Editing a nanobody against a Pseudomonas ABM domain protein

The target was an ABM domain-containing protein from Pseudomonas, possibly one domain of a longer chain.

Target sequence: MAIRRPLEHQLLIQSRPGHEAALAELLDRLISAAHQLPGCQSYEVQLPATTSDVWRLRGRWADSASLEAYLELPEQHLLGEIFERHALSLQACIDEAPSLGHTYREAS

Starting nanobody: QVQLQESGGGLVQAGGSLRLSCVASGRSIEDMQVVWFRQAPGKERKFVAAILALSKIYAESVKGRFTISRDNAKNTVHLQMNSLKPEDTAVYYCHSRDIYTGPEYWGKGTQVTVSS

The site combined a helical surface, bearing target Leu71, Leu79, Phe83 and Glu84, with a strand running through target Leu90 to Ile94. Both chains were numbered sequentially, without an antibody numbering scheme, and every edit was to the binder. All structures and binding outcomes were computed, not measured. The starting nanobody served as the first working design.

Round 1. The edits were valine 35 to alanine (CDR1), leucine 54 to methionine (CDR2) and isoleucine 99 to leucine (CDR3). Val35 had rested on target Phe83, Leu54 on target Leu71 and Ile94, and Ile99 on target Gln91 and Cys93. Introducing them gave a steep decline in predicted binding. No reliable pose emerged, perhaps because three packing points were disturbed together.

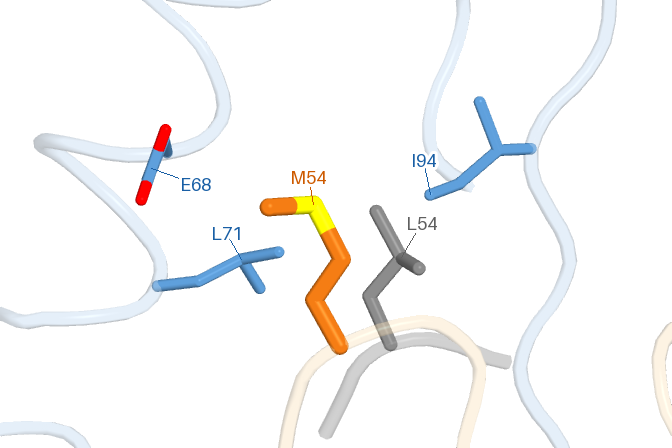
Leucine 54 to methionine near target Glu68, Leu71 and Ile94, with the old side chain gray, the new one orange and target residues blue. The close-ups each come from a single predicted structure, whose polar contacts are dashed; a bond that most other predictions lack is treated as absent in the text.

Round 2. The edits were glutamine 33 to asparagine (CDR1) and serine 55 to threonine (CDR2). Gln33 had lain against target Gln91 and Ala92, hydrogen bonding to the Ala92 backbone, while Ser55 had grazed target Leu71. What the pair produced was tighter predicted binding, and it entered the working design. Asn33 kept the hydrogen bond, and Thr55 brushed target His9, Leu71, Gln76 and Leu79. Binder Ala53 gained target Ala92, and binder Ile57 gained target Phe83. The shorter amide may have let CDR2 settle closer, though neither edit was tested alone.

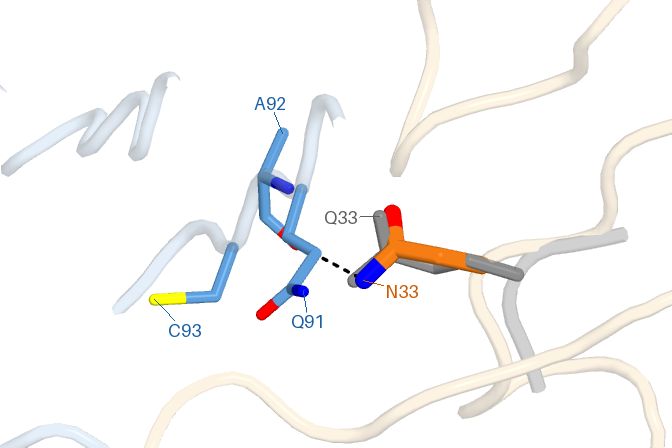
Glutamine 33 to asparagine beside target Gln91, Ala92 and Cys93.

Round 3. The edits were valine 35 to threonine, threonine 55 to valine and tyrosine 100 to isoleucine (CDR3). Val35 had contacted target Phe83, Thr55 had made only light contacts, and Tyr100 no steady ones. With these edits, the modelled complex stayed about as strong, and they were not kept. Thr35 still met target Phe83, Val55 leaned on target Leu71, and Ile100 found no lasting partner. Valine and threonine share a branched shape, which probably softened both swaps.

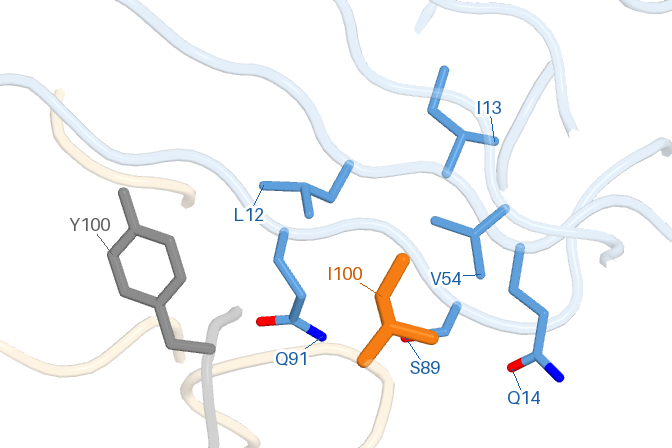
Tyrosine 100 to isoleucine near target Leu12, Gln14 and Gln91, with the old binder overlaid on the new pose.

Round 4. The edits were valine 34 to isoleucine (CDR1), plus alanine 53 to glycine and isoleucine 57 to valine (CDR2). Val34 had no regular partner, Ala53 had nestled against target Ala92, Cys93 and Ile94, and Ile57 had spanned target Leu79 and Phe83. Our calculations indicated that the set disfavored complex formation. Ile34 remained out of contact, Gly53 lost the strand, and Val57 held only target Leu79. Removing alanine's methyl plausibly cost packing and loosened the loop.

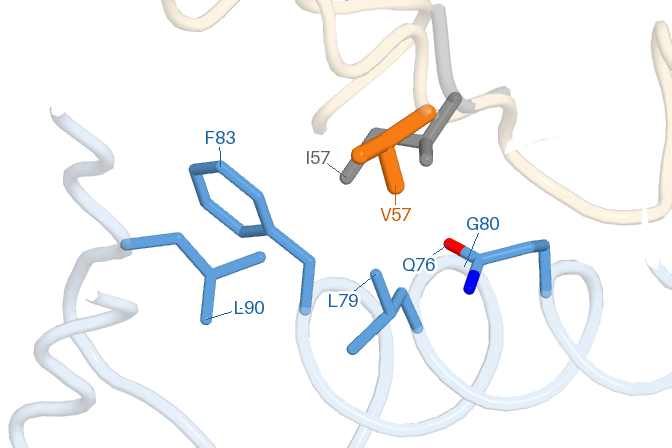
Isoleucine 57 to valine near target Leu79, Gly80 and Phe83.

Round 5. The edits were asparagine 33 to serine, alanine 59 to aspartate (CDR2) and isoleucine 99 to phenylalanine. Asn33 had bonded to the target Ala92 backbone, Ala59 had touched target Glu84, and Ile99 had covered target Leu12 and Gln91 through Cys93. Introducing them brought a large fall in predicted binding. The variant could not be placed with confidence. Serine may have been too short for the bond, aspartate repelled by the glutamate, or phenylalanine too bulky.

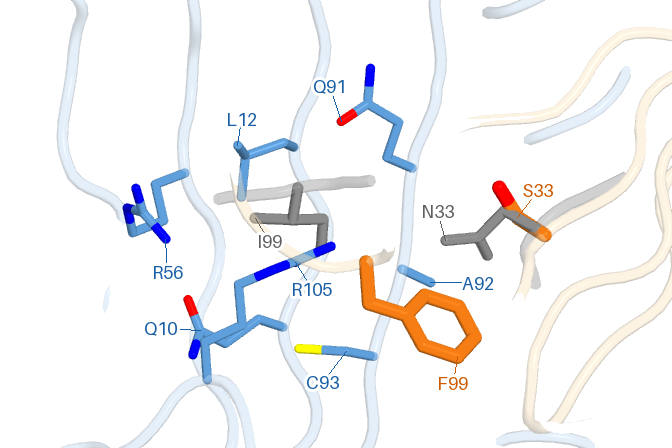
Isoleucine 99 to phenylalanine and asparagine 33 to serine near target Leu12, Gln91 and Ala92, overlaid on the earlier pose.

Round 6. The edits were alanine 50 to methionine (CDR2), leucine 54 to threonine and isoleucine 99 to leucine. Ala50 had made no steady contact, Leu54 had bridged target Leu71 and Ile94, and Ile99 had lain along the strand. What they produced was much weaker computed binding. With no dependable pose, the cause was uncertain, but a small polar threonine would be expected to cover two hydrophobic side chains poorly.

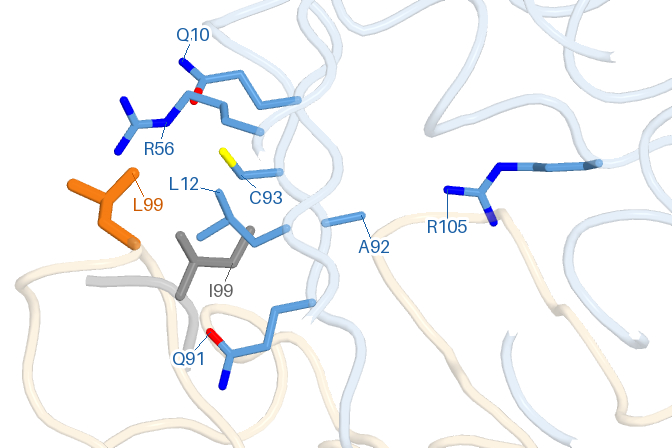
Isoleucine 99 to leucine near target Leu12, Gln91 and Cys93.

Round 7. The edits were valine 35 to methionine, aspartate 98 to glutamine (CDR3) and isoleucine 99 to methionine. Val35 had sat on target Phe83, Asp98 had skimmed target Gln91, and Ile99 had met target Leu12 and the strand. Owing to these edits, the modelled complex weakened sharply. No convincing arrangement was found. Flexible methionines may have been poor substitutes for compact, branched side chains.

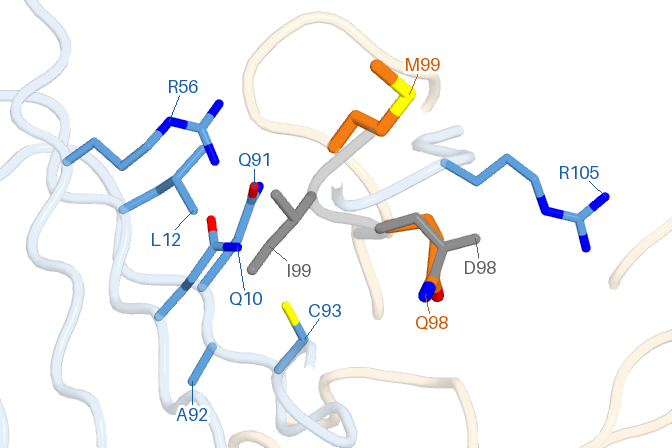
Isoleucine 99 to methionine and aspartate 98 to glutamine near target Leu12, Arg56 and Gln91.

Round 8. The edits were isoleucine 57 to valine, aspartate 98 to asparagine and tyrosine 100 to leucine. Ile57 had touched target Leu79 and Phe83, Asp98 had grazed target Gln91, and Tyr100 had no settled partner. Our calculations indicated that the set favored complex formation, and it joined the working design. Val57 retained target Leu79, Asn98 still grazed target Gln91, and Leu100 reached target Leu12. Binder Arg97 gained a hydrogen bond to target Gln14, and binder Ile99 met target Val54. Broader CDR3 contact was the likely benefit. Val57's presence here also pointed away from it as the cause in round 4.

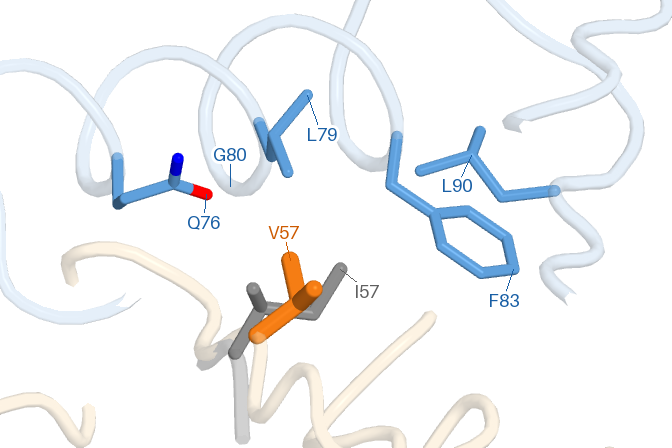
Isoleucine 57 to valine near target Leu79, Phe83 and Leu90.

Round 9. The edits were valine 34 to isoleucine and, in CDR3, arginine 97 to tyrosine and proline 103 to aspartate. Only Arg97 had a steady contact, its hydrogen bond to target Gln14. Introducing them improved predicted binding, and all were carried into the working design. Tyr97 lay against target Ser89, Ile34 and Asp103 stayed out of contact, and binder framework Phe37 lost target Phe83. The ring may have seated CDR3 better, although indirect effects of the other edits remained possible.

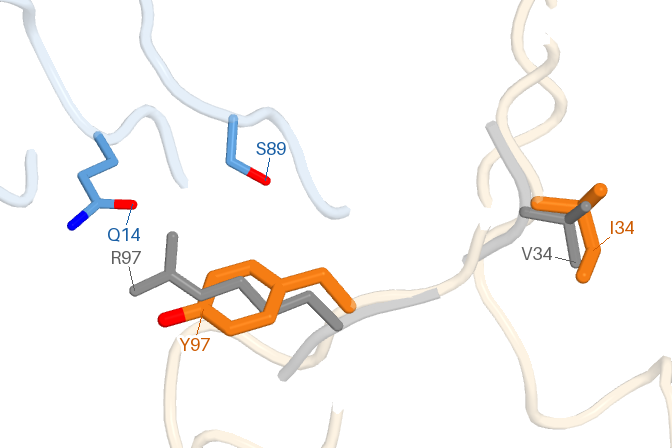
Arginine 97 to tyrosine and valine 34 to isoleucine, with target Gln14 and Ser89.

Round 10. The edits were tyrosine 58 to histidine (CDR2) and tyrosine 97 to methionine. Tyr58 had brushed target Gly80, and Tyr97 had rested on target Ser89. What the pair produced was weaker predicted binding. His58 kept its light contact, while Met97 only skimmed target Ser89 and Gln91. Binder Phe37 regained target Phe83, which apparently did not offset the looser fit at position 97.

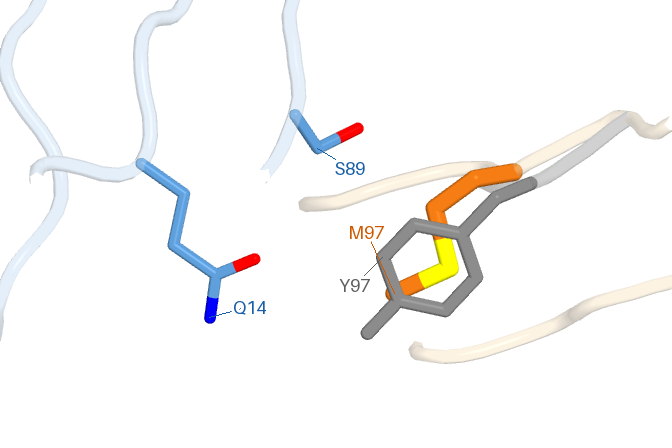
Tyrosine 97 to methionine near target Gln14 and Ser89.

Round 11. The edits were alanine 59 to glutamate and leucine 100 to tyrosine. Ala59 had adjoined target Glu84, and Leu100 target Leu12. Owing to the pair, the modelled complex weakened greatly. Tyr100 kept target Leu12 and hydrogen bonded to target Arg56, but Glu59 put a negative charge beside target Glu84. The backbone hydrogen bond from binder Glu60 to that glutamate vanished, as did binder contacts with target Ser89 and Leu90. Charge repulsion was the likeliest explanation.

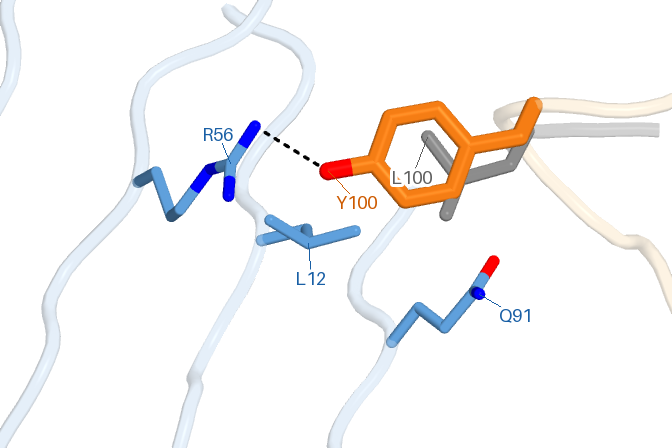
Leucine 100 to tyrosine near target Leu12, Arg56 and Gln91.

Round 12. The edits were asparagine 33 to aspartate, leucine 54 to isoleucine and isoleucine 99 to threonine. Asn33 had engaged target Gln91 and Ala92, and Leu54 target Leu71 and Ile94. Ile99 had covered target Leu12, Val54, Ser89, Leu90 and Gln91, with a backbone hydrogen bond to the last. Our calculations indicated that the set strongly disfavored complex formation. Asp33 and Ile54 preserved their contacts, whereas Thr99 kept only target Val54 and the backbone bond. Lost hydrophobic coverage probably mattered, though the new charge could also have contributed.

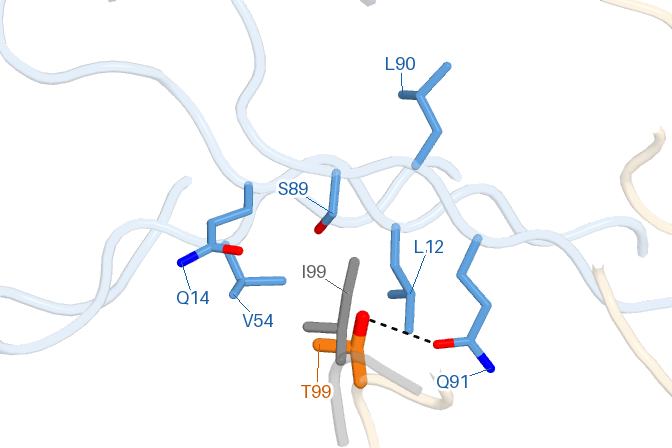
Isoleucine 99 to threonine near target Leu12, Val54 and Gln91.

Round 13. The edits were tyrosine 97 to phenylalanine and isoleucine 99 to histidine. Tyr97 had met target Ser89, and Ile99 had filled the patch between target Leu12, Val54 and the strand. Introducing them caused a large decline in predicted binding. Phe97 merely grazed target Gln91. His99 retained target Leu12, Val54 and the backbone bond but lost its packing along the strand, and binder Thr55 lost a hydrogen bond to target His9. Both tyrosine's hydroxyl and isoleucine's shape may have mattered.

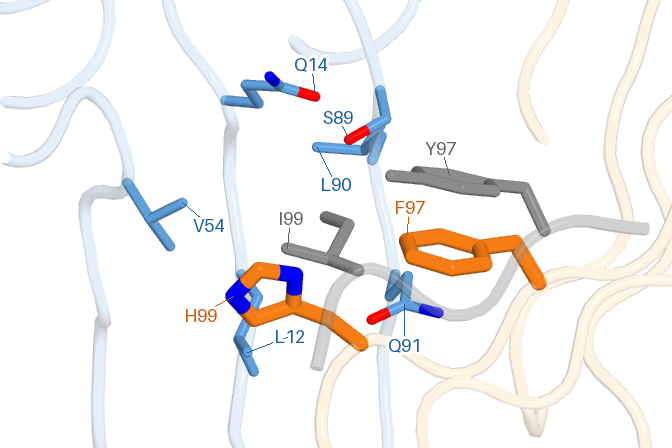
Isoleucine 99 to histidine and tyrosine 97 to phenylalanine near target Leu12, Val54 and Ser89.

Round 14. The edits were alanine 50 to isoleucine, valine 57 to asparagine and alanine 59 to tyrosine. Ala50 had skimmed target Phe83, Val57 had contacted target Leu79, and Ala59 target Glu84. What they produced was far weaker predicted binding. The nanobody took a different pose, with Ile50 on target Leu47 and Trp55, Asn57 brushing target His35 and Tyr43, and Tyr59 brushing target Glu44 and Val45. Added bulk and polarity presumably spoiled the original fit against the helix.

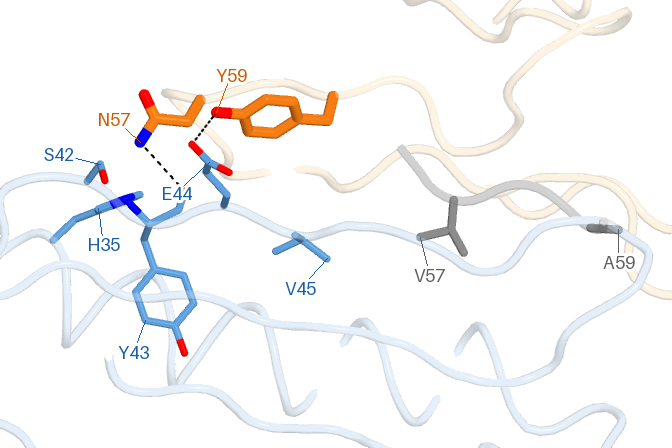
Alanine 59 to tyrosine and valine 57 to asparagine near target His35, Tyr43 and Glu44, with the old binder overlaid on the new pose.

Round 15. The edits were leucine 52 to alanine (CDR2), threonine 55 to serine and tyrosine 97 to glutamate. Leu52 had lain on target Leu90 and Ala92, Thr55 had bonded to target His9, and Tyr97 had touched target Ser89. Owing to these edits, the modelled complex weakened drastically. No trustworthy pose remained. The starting design had accommodated Ser55, so the truncated leucine and the acidic replacement for the ring seemed likelier causes.

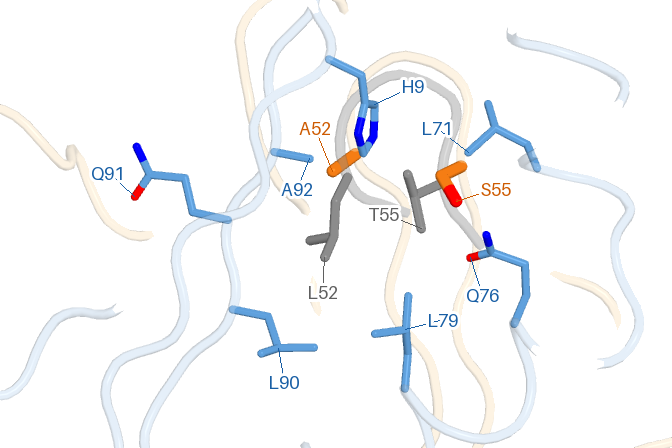
Threonine 55 to serine and leucine 52 to alanine near target His9, Leu90 and Ala92, overlaid on the earlier pose.

Round 16. The edits were alanine 53 to proline and tyrosine 97 to leucine. Ala53 had fitted against target Ala92 through Ile94, and Tyr97 against target Ser89. Our calculations indicated that the pair disfavored complex formation. Pro53 lost target Cys93, and Leu97 made only glancing contacts. Binder Asn33 and Thr55 lost their hydrogen bonds, and binder Leu52 left target Leu90. Proline may have distorted CDR2, although the Thr55 bond had also disappeared in round 13 without it.

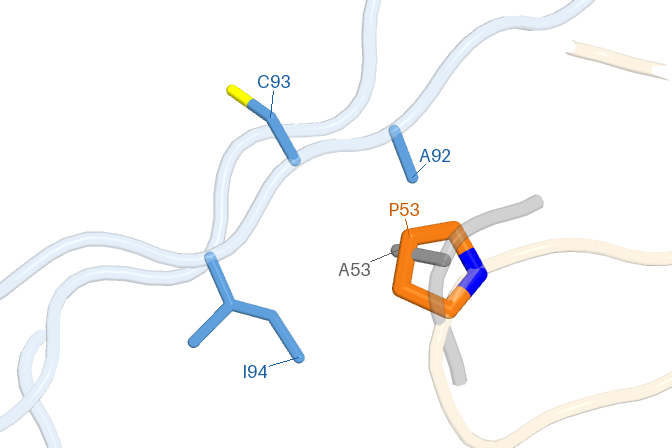
Alanine 53 to proline beside target Ala92, Cys93 and Ile94.

Round 17. The edits were asparagine 33 to phenylalanine, valine 35 to lysine and isoleucine 99 to leucine. Asn33 had bonded to the target Ala92 backbone, Val35 had met target Phe83, and Ile99 had occupied the patch around target Leu12. Introducing them lowered predicted binding severely. The placement became unreliable, possibly because phenylalanine could not supply the hydrogen bond and lysine brought charge to a nonpolar contact.

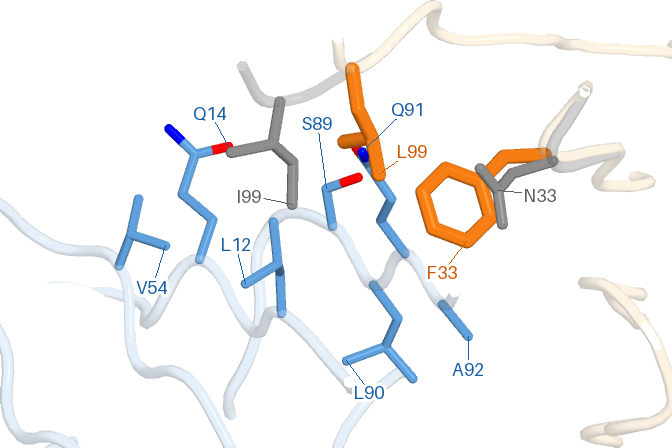
Isoleucine 99 to leucine and asparagine 33 to phenylalanine near target Leu12, Gln91 and Ala92, overlaid on the earlier pose.

Round 18. The edits were alanine 53 to tryptophan, tyrosine 58 to histidine and asparagine 98 to leucine. Ala53 had sat close against the strand, while Tyr58 and Asn98 had grazed target Gly80 and Gln91, respectively. What they produced was much weaker computed binding. His58 and Leu98 kept those light contacts. Trp53 touched target Leu71 and Ile94 but not Ala92 or Cys93, and binder Ile99 lost target Ser89 and Leu90. The large ring probably levered the binder away from the strand.

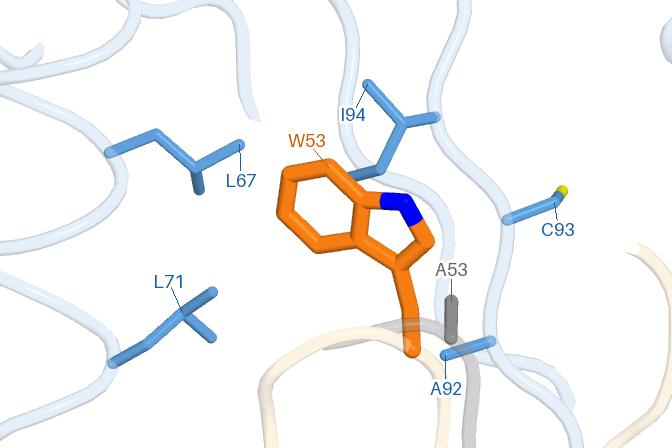
Alanine 53 to tryptophan near target Leu71, Ala92 and Ile94.

Round 19. The edits were asparagine 33 to leucine and valine 57 to glycine. Asn33 had engaged target Gln91 and the Ala92 backbone, and Val57 target Leu79. Owing to the pair, the modelled complex weakened heavily. No credible pose was obtained. Leucine resembles asparagine in size but lacks its amide, and glycine has no side chain, so holds on both strand and helix were probably lost.

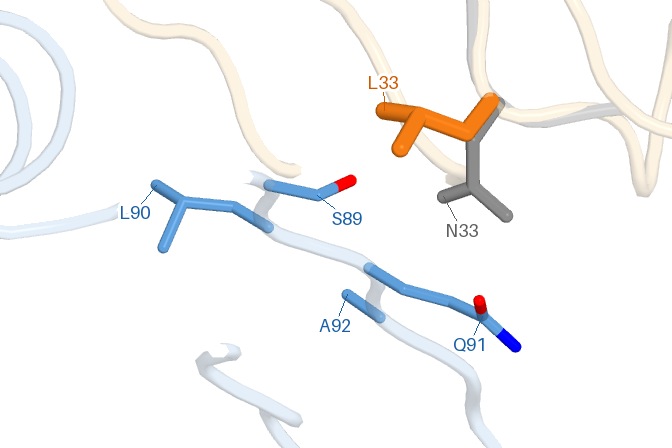
Asparagine 33 to leucine near target Gln91 and Ala92, overlaid on the earlier pose.

The best design overall was that of round 9, which carried Asn33, Ile34, Thr55, Val57, Tyr97, Asn98, Leu100 and Asp103. It was predicted to bind far better than the start, with a confidently modelled interface.

Final nanobody: QVQLQESGGGLVQAGGSLRLSCVASGRSIEDMNIVWFRQAPGKERKFVAAILALTKVYAESVKGRFTISRDNAKNTVHLQMNSLKPEDTAVYYCHSYNILTGDEYWGKGTQVTVSS

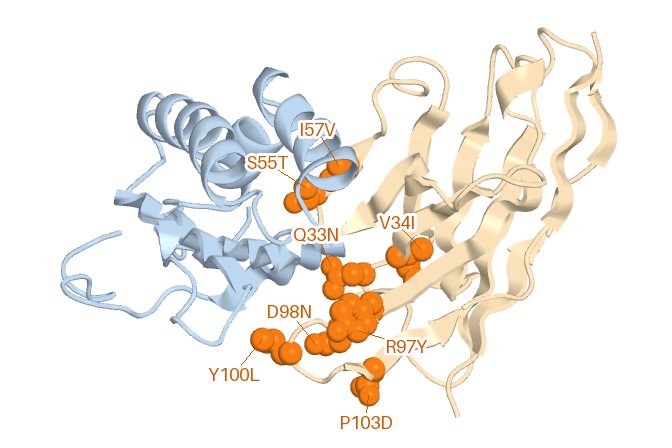
The whole final complex, with the target pale blue, the binder pale orange and side chains that differ from the start as orange spheres.

Because edits always came in groups, the preferences at single positions were inferences. Along the target strand, the predictions favored a short amide at binder position 33 to bond with the Ala92 backbone, leucine at 52 over target Leu90, and alanine at 53. In CDR3 they favored tyrosine at 97 against target Ser89, leucine at 100 on target Leu12, and isoleucine at 99 spanning target Leu12, Val54 and the strand. Every variant that replaced Ile99 fared far worse.

On the helical side, the predictions favored a small branched residue at binder position 35 and framework Phe47 against target Phe83, leucine at 54 between target Leu71 and Ile94, and a branched hydrophobe at 57 on target Leu79. Binder Thr55 supplied a hydrogen bond to target His9, and Ala59 left room for the binder Glu60 backbone to bond with target Glu84. The predictions disfavored acids at binder position 59, bulk at 50, 53 or 59, nonpolar side chains at 33, and trimming away the packing at 52, 53 or 57.